# Designing a minibinder for a Neobacillus YpoC family protein

The starting design is a helical, 94-residue minibinder set against a YpoC family protein from Neobacillus. All structures and binding outcomes here come from computation, not measurement.

Target sequence: MNNRGEAVAAILAEWEGIQKQLAPLFRARDSKNTKKWMERGINLYLQFLYLTNHETYPPINRKRYDQFLFKPVNLEERIEFIKSRPEFYPSYRQLTELMNEQEKQFAKSNIKKKSSRQ

Starting design: MSEELSEEELAEKFEKLMEEFSEEEVIEALSEIFAANFPEYKGINWKKEGPSADQLADLFIKLVGQREMGLIAFKDQLEYVREFGLSEEAEEEQ

Co-folded model of the target and the binder:
Amino acid sequence: MNNRGEAVAAILAEWEGIQKQLAPLFRARDSKNTKKWMERGINLYLQFLYLTNHETYPPINRKRYDQFLFKPVNLEERIEFIKSRPEFYPSYRQLTELMNEQEKQFAKSNIKKKSSRQ
Amino acid sequence: MSEELSEEELAEKFEKLMEEFSEEEVIEALSEIFAANFPEYKGINWKKEGPSADQLADLFIKLVGQREMGLIAFKDQLEYVREFGLSEEAEEEQ
């Protein structure tokens, strides 16, 4: 079975690729294509959230955000802000922060579990 | 609600941000925020007949002052306008 650390590295590499696509789109104010790539980024963040919490993605039954132990503060409000206006630059900034915060949450989940995954 | 910033605290934070940016940048950022979040403000030409940057900031504080997300969005939008700016500057010169 795959190493959770390798899966996170793949997620972060894909996120970097998405960011490279988004930069020129925001510069051009190309809302349609920005929305398309932002939706991919949102889905990627959800993958990271579920992986961090040892949950299968996509889920059979979608969990409420308050059910995740390892998550950024105010996650539900922040995700709904992003989803409401995916072409909005502040949404991209929030998504970037969520990705960074989730990486810290992943590291935290490994420390508390010790050798749980290895 | 979790923790609320008072109207006075929000106004102070907005004023500090506005000191870092030009009036033109502030008006553009506020115009884009209003268009994105408040459909009743779409189509208003803030540059021609609209209020000053200070008046827009006061209005924004009242509309969004109970939610810290508005302050964060305002700062992010200001940085966006500054960095990628400039819808006029996006026009080709050639």

Binder helix 4 supplies most of the contacts, lying across target F81, P90, R93 and Q94 and reaching target F26 and R27. Helix 2 rests against target F88 and forms a salt bridge with target R29. Mutations are always in the binder, and each variant is compared with the parent sequence, meaning the best design up to that point.

## Helix 4 over target P90

Q: What happens with D to K at position 76, Y to I at 80 and S to A at 87? D76 forms a salt bridge with target R93 and touches P90. Y80 lies against target F26, R29 and Y89, hydrogen bonding to the F26 backbone, while S87 grazes target R29.

A: Predicted affinity falls sharply, and no reliable binding arrangement emerges. Lysine would bring positive charge beside an arginine, and isoleucine lacks tyrosine's ring and hydroxyl, so either could be responsible.

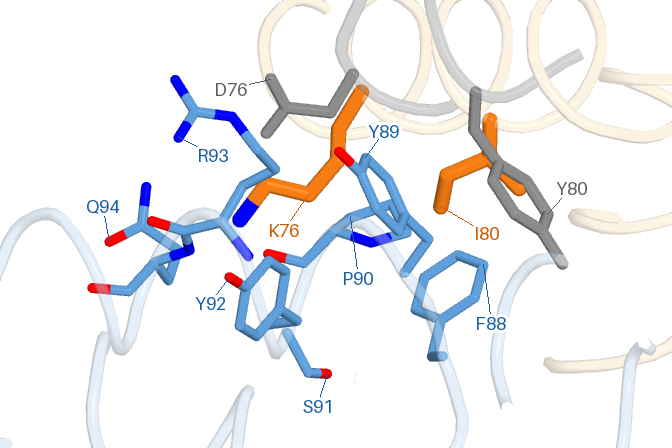
Y to I at 80 and D to K at 76, overlaid on the parent's pose near target Y89, P90 and R93, with old side chains gray, new ones orange and the target blue. These views use one predicted model apiece and draw its polar contacts as dashes; the text goes by what most predictions agree on, which may be fewer bonds.

Q: What about N to V at position 37, D to I at 76 and Q to A at 77? N37 brushes target F88, D76 pairs with target R93, and Q77 rests on target P90.

A: The modelled interaction gets much weaker, leaving the binder's placement uncertain. Losing the charge pair and trimming the cover over target P90 may both contribute.

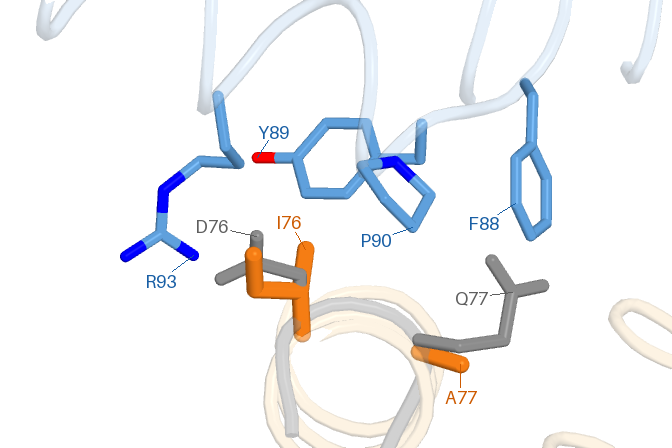
D to I at 76 and Q to A at 77, near target P90 and R93.

## Around target F81 and F88

Q: How does the binder respond to I to T at position 33, M to L at 69 and A to F at 90? I33 touches target F88, M69 meets target F81 and Q94, and A90 has no lasting target contact.

A: Predicted affinity rises greatly, and this variant becomes the parent sequence. L69 keeps methionine's partners and adds target E77 and R78. T33 still meets target F88, and F90 stays out of contact. Binder N37 and F60 now settle against target F88 as A36 leaves it, and V64 reaches target F81. Branched leucine may fit its site more snugly, though no variant separates these mutations.

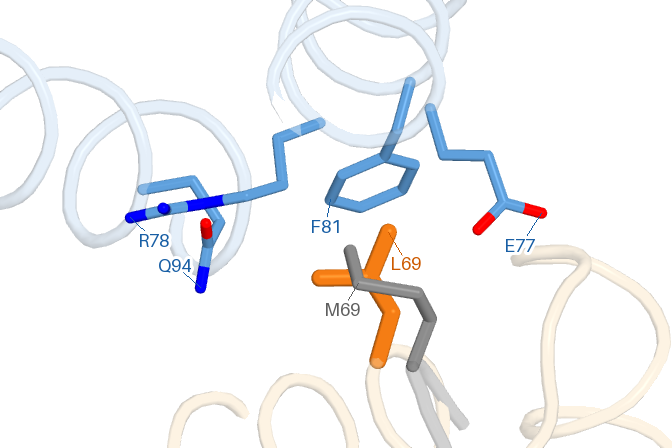
M to L at 69, among target E77, R78, F81 and Q94.

Q: What follows from N to W at position 37, Q to K at 66 and L to D at 69? N37 sits against target F88, Q66 hydrogen bonds to target N74 and touches E77, and L69 occupies its site by target F81.

A: The combination is predicted to impair binding severely. The binder shifts, and although W37 reaches target F81 and F88, K66 and D69 make no lasting contact. Binder F60 and V64 also disengage. Aspartate probably suits neither the ring of target F81 nor the negative charge of target E77.

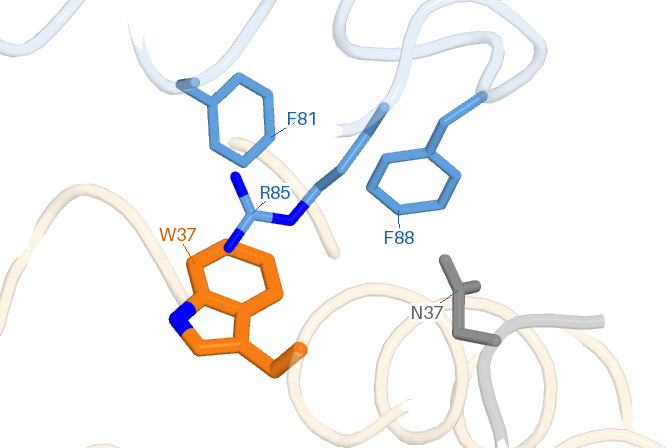
N to W at 37 near target F81, R85 and F88, with the old binder overlaid on the new pose.

## Opposite target R93

Q: What is the effect of I to T at position 72 and D to S at 76? I72 skims target Q94. In this parent, D76 touches target P90 and R93 without a salt bridge.

A: The modelled interaction gets weaker. Both new residues keep the old contacts, and binder V64 adds one with target F88. Contacts alone do not explain the decline, but serine gives up a negative charge near an arginine.

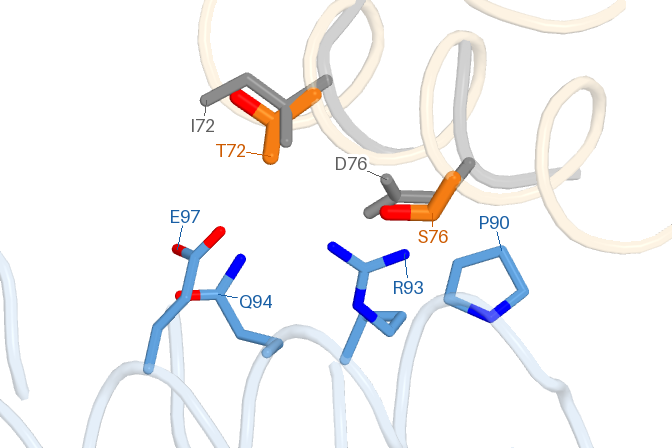
D to S at 76 and I to T at 72, facing target P90, R93, Q94 and E97.

Q: And if D to S at position 76, beside target P90 and R93, comes with I to V at 27, which has no lasting target contact?

A: Predicted affinity falls. S76 keeps the same neighbours, and V27 remains off the interface. A similar decline with different accompanying mutations suggests that aspartate's charge helps even without a steady salt bridge.

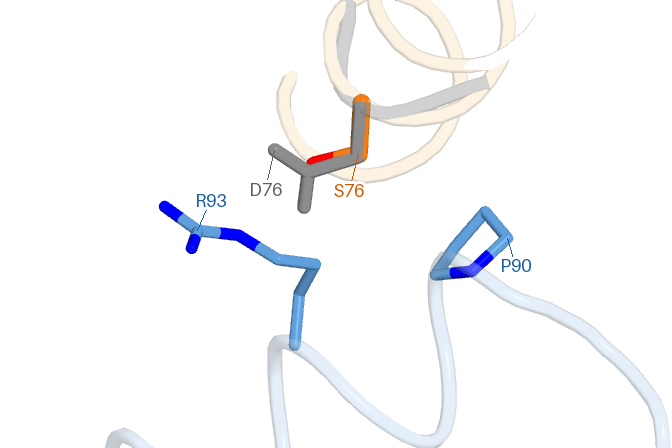
D to S at 76, beside target P90 and R93.

Q: How does D to I at position 76 fare with V to D at 81? D76 contacts target P90 and R93, whereas V81 only grazes target R29.

A: The pair is predicted to impair binding greatly, and no dependable complex forms in the model. Isoleucine cannot complement arginine's charge, and aspartate at 81 may destabilize helix 4.

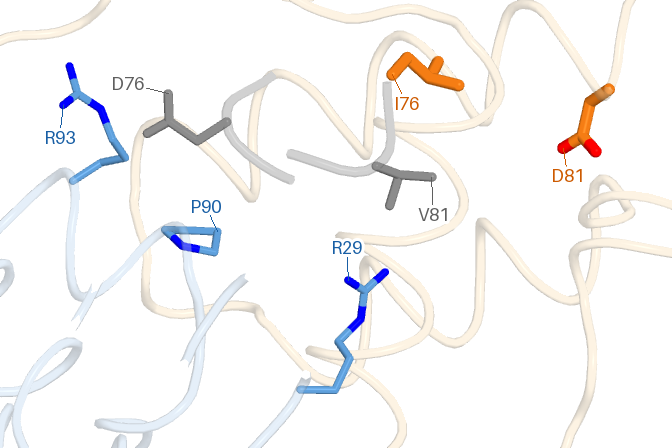
D to I at 76 and V to D at 81, overlaid on the parent's pose near target R29, P90 and R93.

## The target loops at F88 and R29

Q: What comes of N to Q at position 37, F to G at 60 and S to A at 87? N37 and F60 both contact target F88, and S87 lies against target R29.

A: Predicted affinity falls steeply. Q37 meets target R85 instead, G60 has no lasting contact, and A87 stays by target R29. Binder E32 loses its salt bridge to that arginine. Removing the ring at 60 probably leaves a gap, and glycine may loosen helix 3.

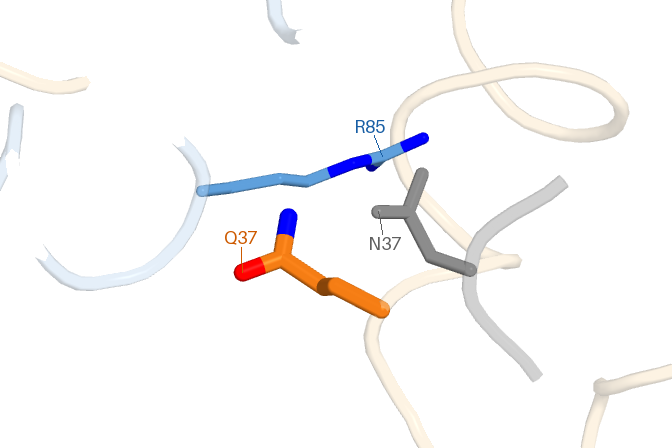
N to Q at 37 near target R85, with the old binder overlaid on the new pose.

Q: What about N to P at position 37, F to L at 60 and F to L at 84? N37 and F60 lie against target F88, and F84 against target R27.

A: The modelled interaction gets far weaker, and the binder moves. P37 touches target R85, L60 loses contact, and L84 only brushes target R27 and R29. New salt bridges to target R29 and R93 do not compensate. Leucine may be a poor substitute for these flat rings, and proline may distort helix 2.

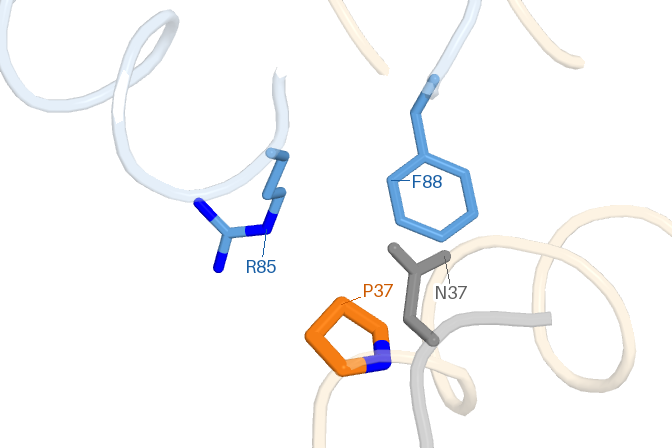
N to P at 37 near target R85 and F88, with the old binder overlaid on the new pose.

Q: What happens with L to M at position 63, Q to N at 77 and G to Q at 85? L63 has no lasting target contact, Q77 rests on target P90, and the G85 backbone hydrogen bonds to target R29.

A: A large fall in predicted affinity follows, with no trustworthy placement. Asparagine may be too short to cover target P90, or the binder loop may need a backbone shape that glycine adopts most easily.

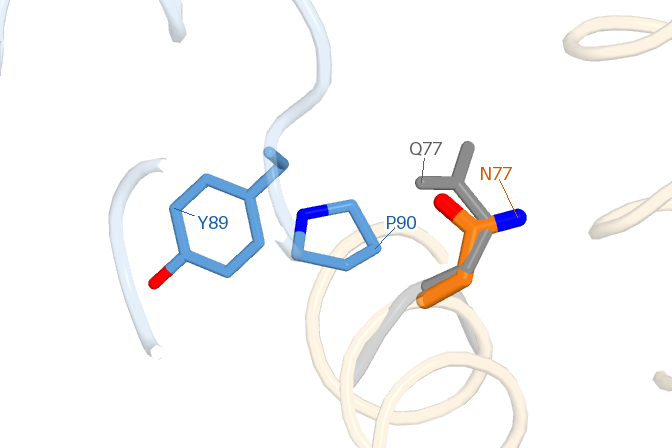
Q to N at 77, near target Y89 and P90.

## Both ends of helix 4

Q: How does the design take L to D at position 69 and L to A at 86? L69 contacts target E77, R78, F81 and Q94, while L86 skims target R29.

A: These mutations are predicted to impair binding heavily. Neither new residue holds a contact, the binder shifts, and its F60 and V64 leave target F88 and F81. The same contacts disappeared with the earlier D69 variant, suggesting that leucine helps seat this whole region.

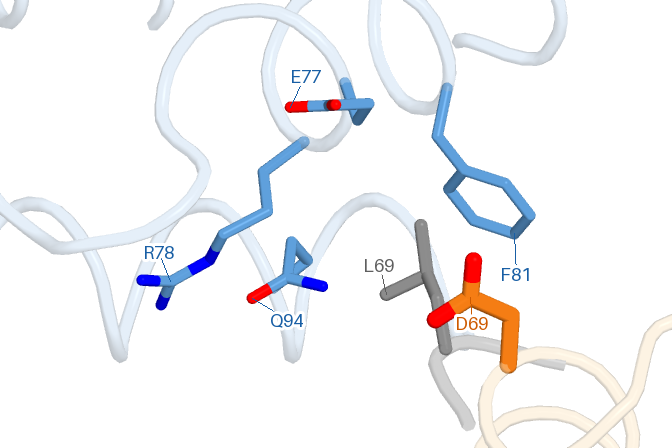
L to D at 69, by target E77, R78, F81 and Q94.

Q: What results from V to Q at position 64, F to I at 84 and S to T at 87? The old residues touch target F81, R27 and R29, respectively.

A: The modelled interaction gets much weaker, and the binding geometry is unresolved. Glutamine would put a polar group against an aromatic ring, and isoleucine cannot stack on arginine as phenylalanine can. Their separate effects are unknown.

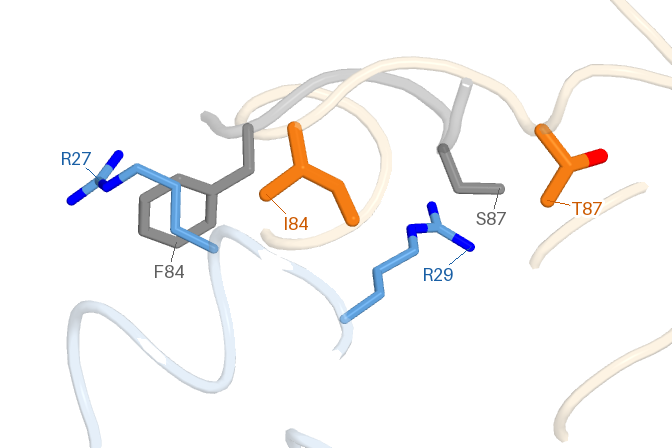
F to I at 84 and S to T at 87, near target R27 and R29.

Q: What about A to Y at position 73, Y to M at 80 and S to E at 87? A73 sits against target P90 and S87 against target R29. Y80 touches target Y89 and, in this parent, hydrogen bonds to both target F26 and R29.

A: Predicted affinity falls a long way, with no convincing docked structure. Tyrosine may be too bulky at 73, and methionine cannot reproduce the hydroxyl's hydrogen bonds at 80.

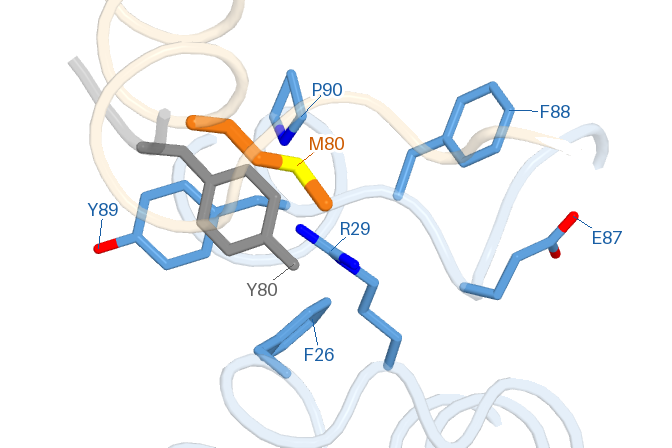
Y to M at 80, among target F26, R29, Y89 and P90.

Q: How do E to A at position 32, L to Y at 69 and Y to K at 80 turn out? E32 forms a salt bridge with target R29, L69 sits by target F81, and Y80 meets target F26, R29 and Y89.

A: They are predicted to impair binding severely, and the binder finds no reliable position. Target R29 would lose an acidic partner and gain a positive neighbour, while tyrosine may crowd the site at 69.

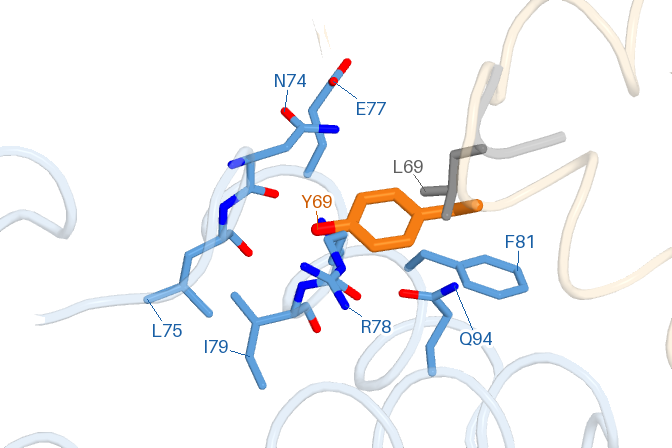
L to Y at 69, overlaid on the parent's pose near target E77, R78, F81 and Q94.

## Behind the interface and along its rim

Q: What is the effect of L to I at position 17, in helix 1, and P to L at 51, in a loop? Neither old residue has a lasting target contact.

A: The modelled interaction gets stronger, and this variant becomes the parent sequence. The new residues also stay off the target. Elsewhere, binder V64 gains target F88, D76 regains its salt bridge with target R93, and Q66 largely leaves target E77. The benefit is presumably indirect, perhaps a subtle adjustment of the fold.

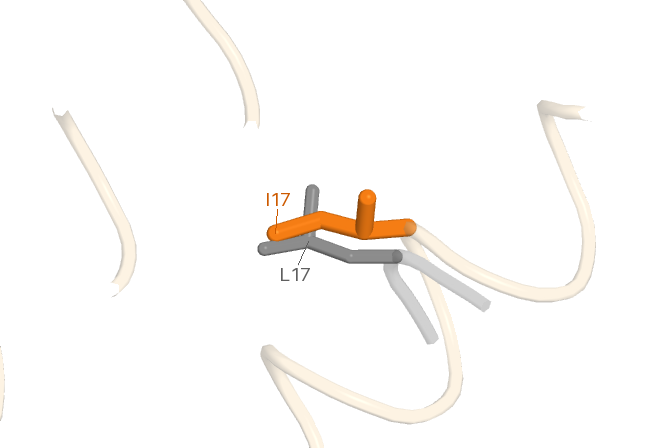
L to I at 17, with no target residue close enough to be drawn.

Q: What happens with N to R at position 37 and F to M at 38? N37 touches target F88, and F38 rests against target R85.

A: Predicted affinity falls. R37 keeps target F88 and hydrogen bonds to target S31, but it lies near the like-charged target R29. M38 only grazes target R85. Repulsion and the lost ring may outweigh the new bond.

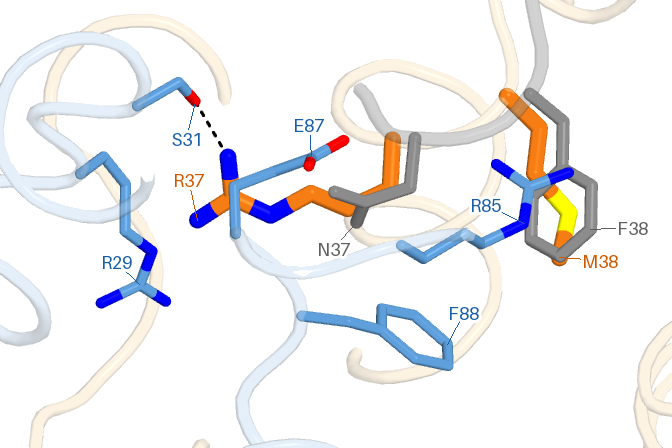
N to R at 37 and F to M at 38, near target R29, S31, R85 and F88.

Q: What about K to E at position 16, I to T at 72 and E to A at 93? Only I72 reaches the target, brushing its Q94.

A: This set is predicted to impair binding greatly. T72 still brushes target Q94, and the other two stay out of contact. Binder E28 gains a salt bridge to target R29, but N37, F38 and F60 lose their hold on target F88 and R85. The mutated residues' own contacts do not explain this.

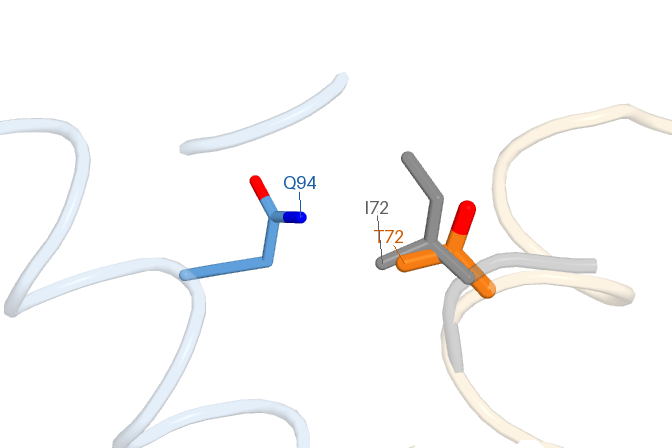
I to T at 72, near target Q94.

## The target surface from E77 to Q94

Q: How does the binder fare with F to M at position 60 and L to K at 69? F60 meets target F88, and L69 touches target E77, R78, F81 and Q94.

A: The modelled interaction gets far weaker, with no dependable placement. Lysine could in principle pair with target E77, but would also sit near target R78 and F81. The loss of the ring at 60 may contribute too.

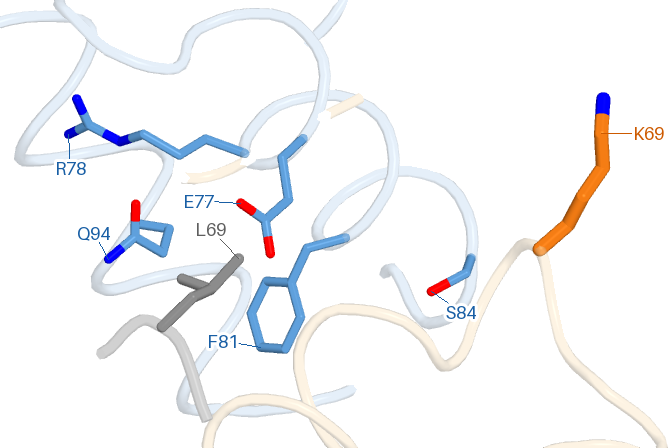
L to K at 69, overlaid on the parent's pose near target E77, R78, F81 and Q94.

Q: What follows from Q to R at position 66, L to Y at 69 and D to L at 76? Q66 skims target E77, L69 lies against target F81 and its neighbours, and D76 pairs with target R93.

A: Predicted affinity falls sharply as the binder shifts. R66 makes no lasting contact, Y69 only brushes target N74, E77 and R78, and L76 keeps target P90 and R93 without the salt bridge. Binder N37, F38 and F60 disengage. Tyrosine appears too large for leucine's site, although the lost charge pair could also matter.

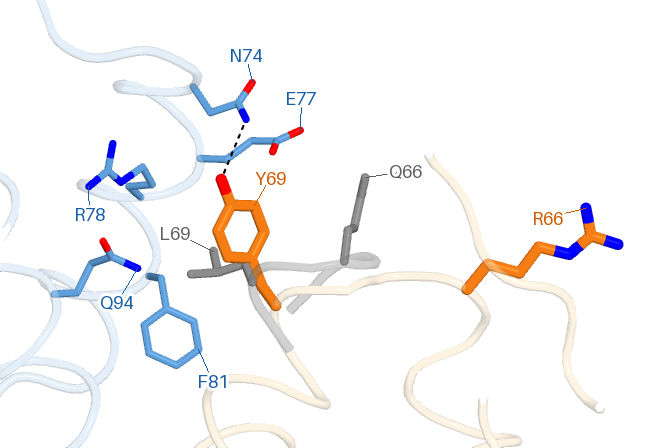
L to Y at 69 and Q to R at 66, near target N74, E77, R78 and F81.

## What this target wants from a binder

The best design carries L to I at position 17, I to T at 33, P to L at 51, M to L at 69 and A to F at 90. Its predicted affinity is far above the starting design's, and its interface is modelled with confidence.

Final design: MSEELSEEELAEKFEKIMEEFSEEEVIEALSETFAANFPEYKGINWKKEGLSADQLADLFIKLVGQRELGLIAFKDQLEYVREFGLSEEFEEEQ

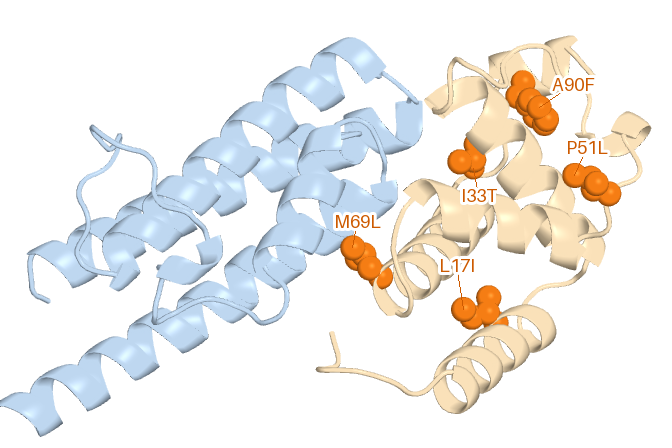
The whole final complex, with the target pale blue, the binder pale orange and side chains that differ from the start as orange spheres.

The predictions favor nonpolar cover for the target's exposed rings: binder L69 and V64 against target F81, F60 against target F88, and a small A73 against target P90. Moderately sized polar residues complete this surface, with T33 and N37 beside target F88 and Q77 over target P90.

For the target's arginines, they favor acids and aromatic rings. Binder D76 and E79 pair with target R93, and E32 with target R29, while F84 and F38 lie against target R27 and R85. Binder Y80 supplies both a ring and hydrogen bonds at target F26 and R29, and the G85 backbone also holds target R29.

The predictions argue against charged or bulky aromatic residues at 69, removing the acid at 76, replacing the rings at 60, 80 and 84, and adding positive charge near target R29 or R93. Since every variant combines mutations, these preferences are inferences, best supported at 69 and 76.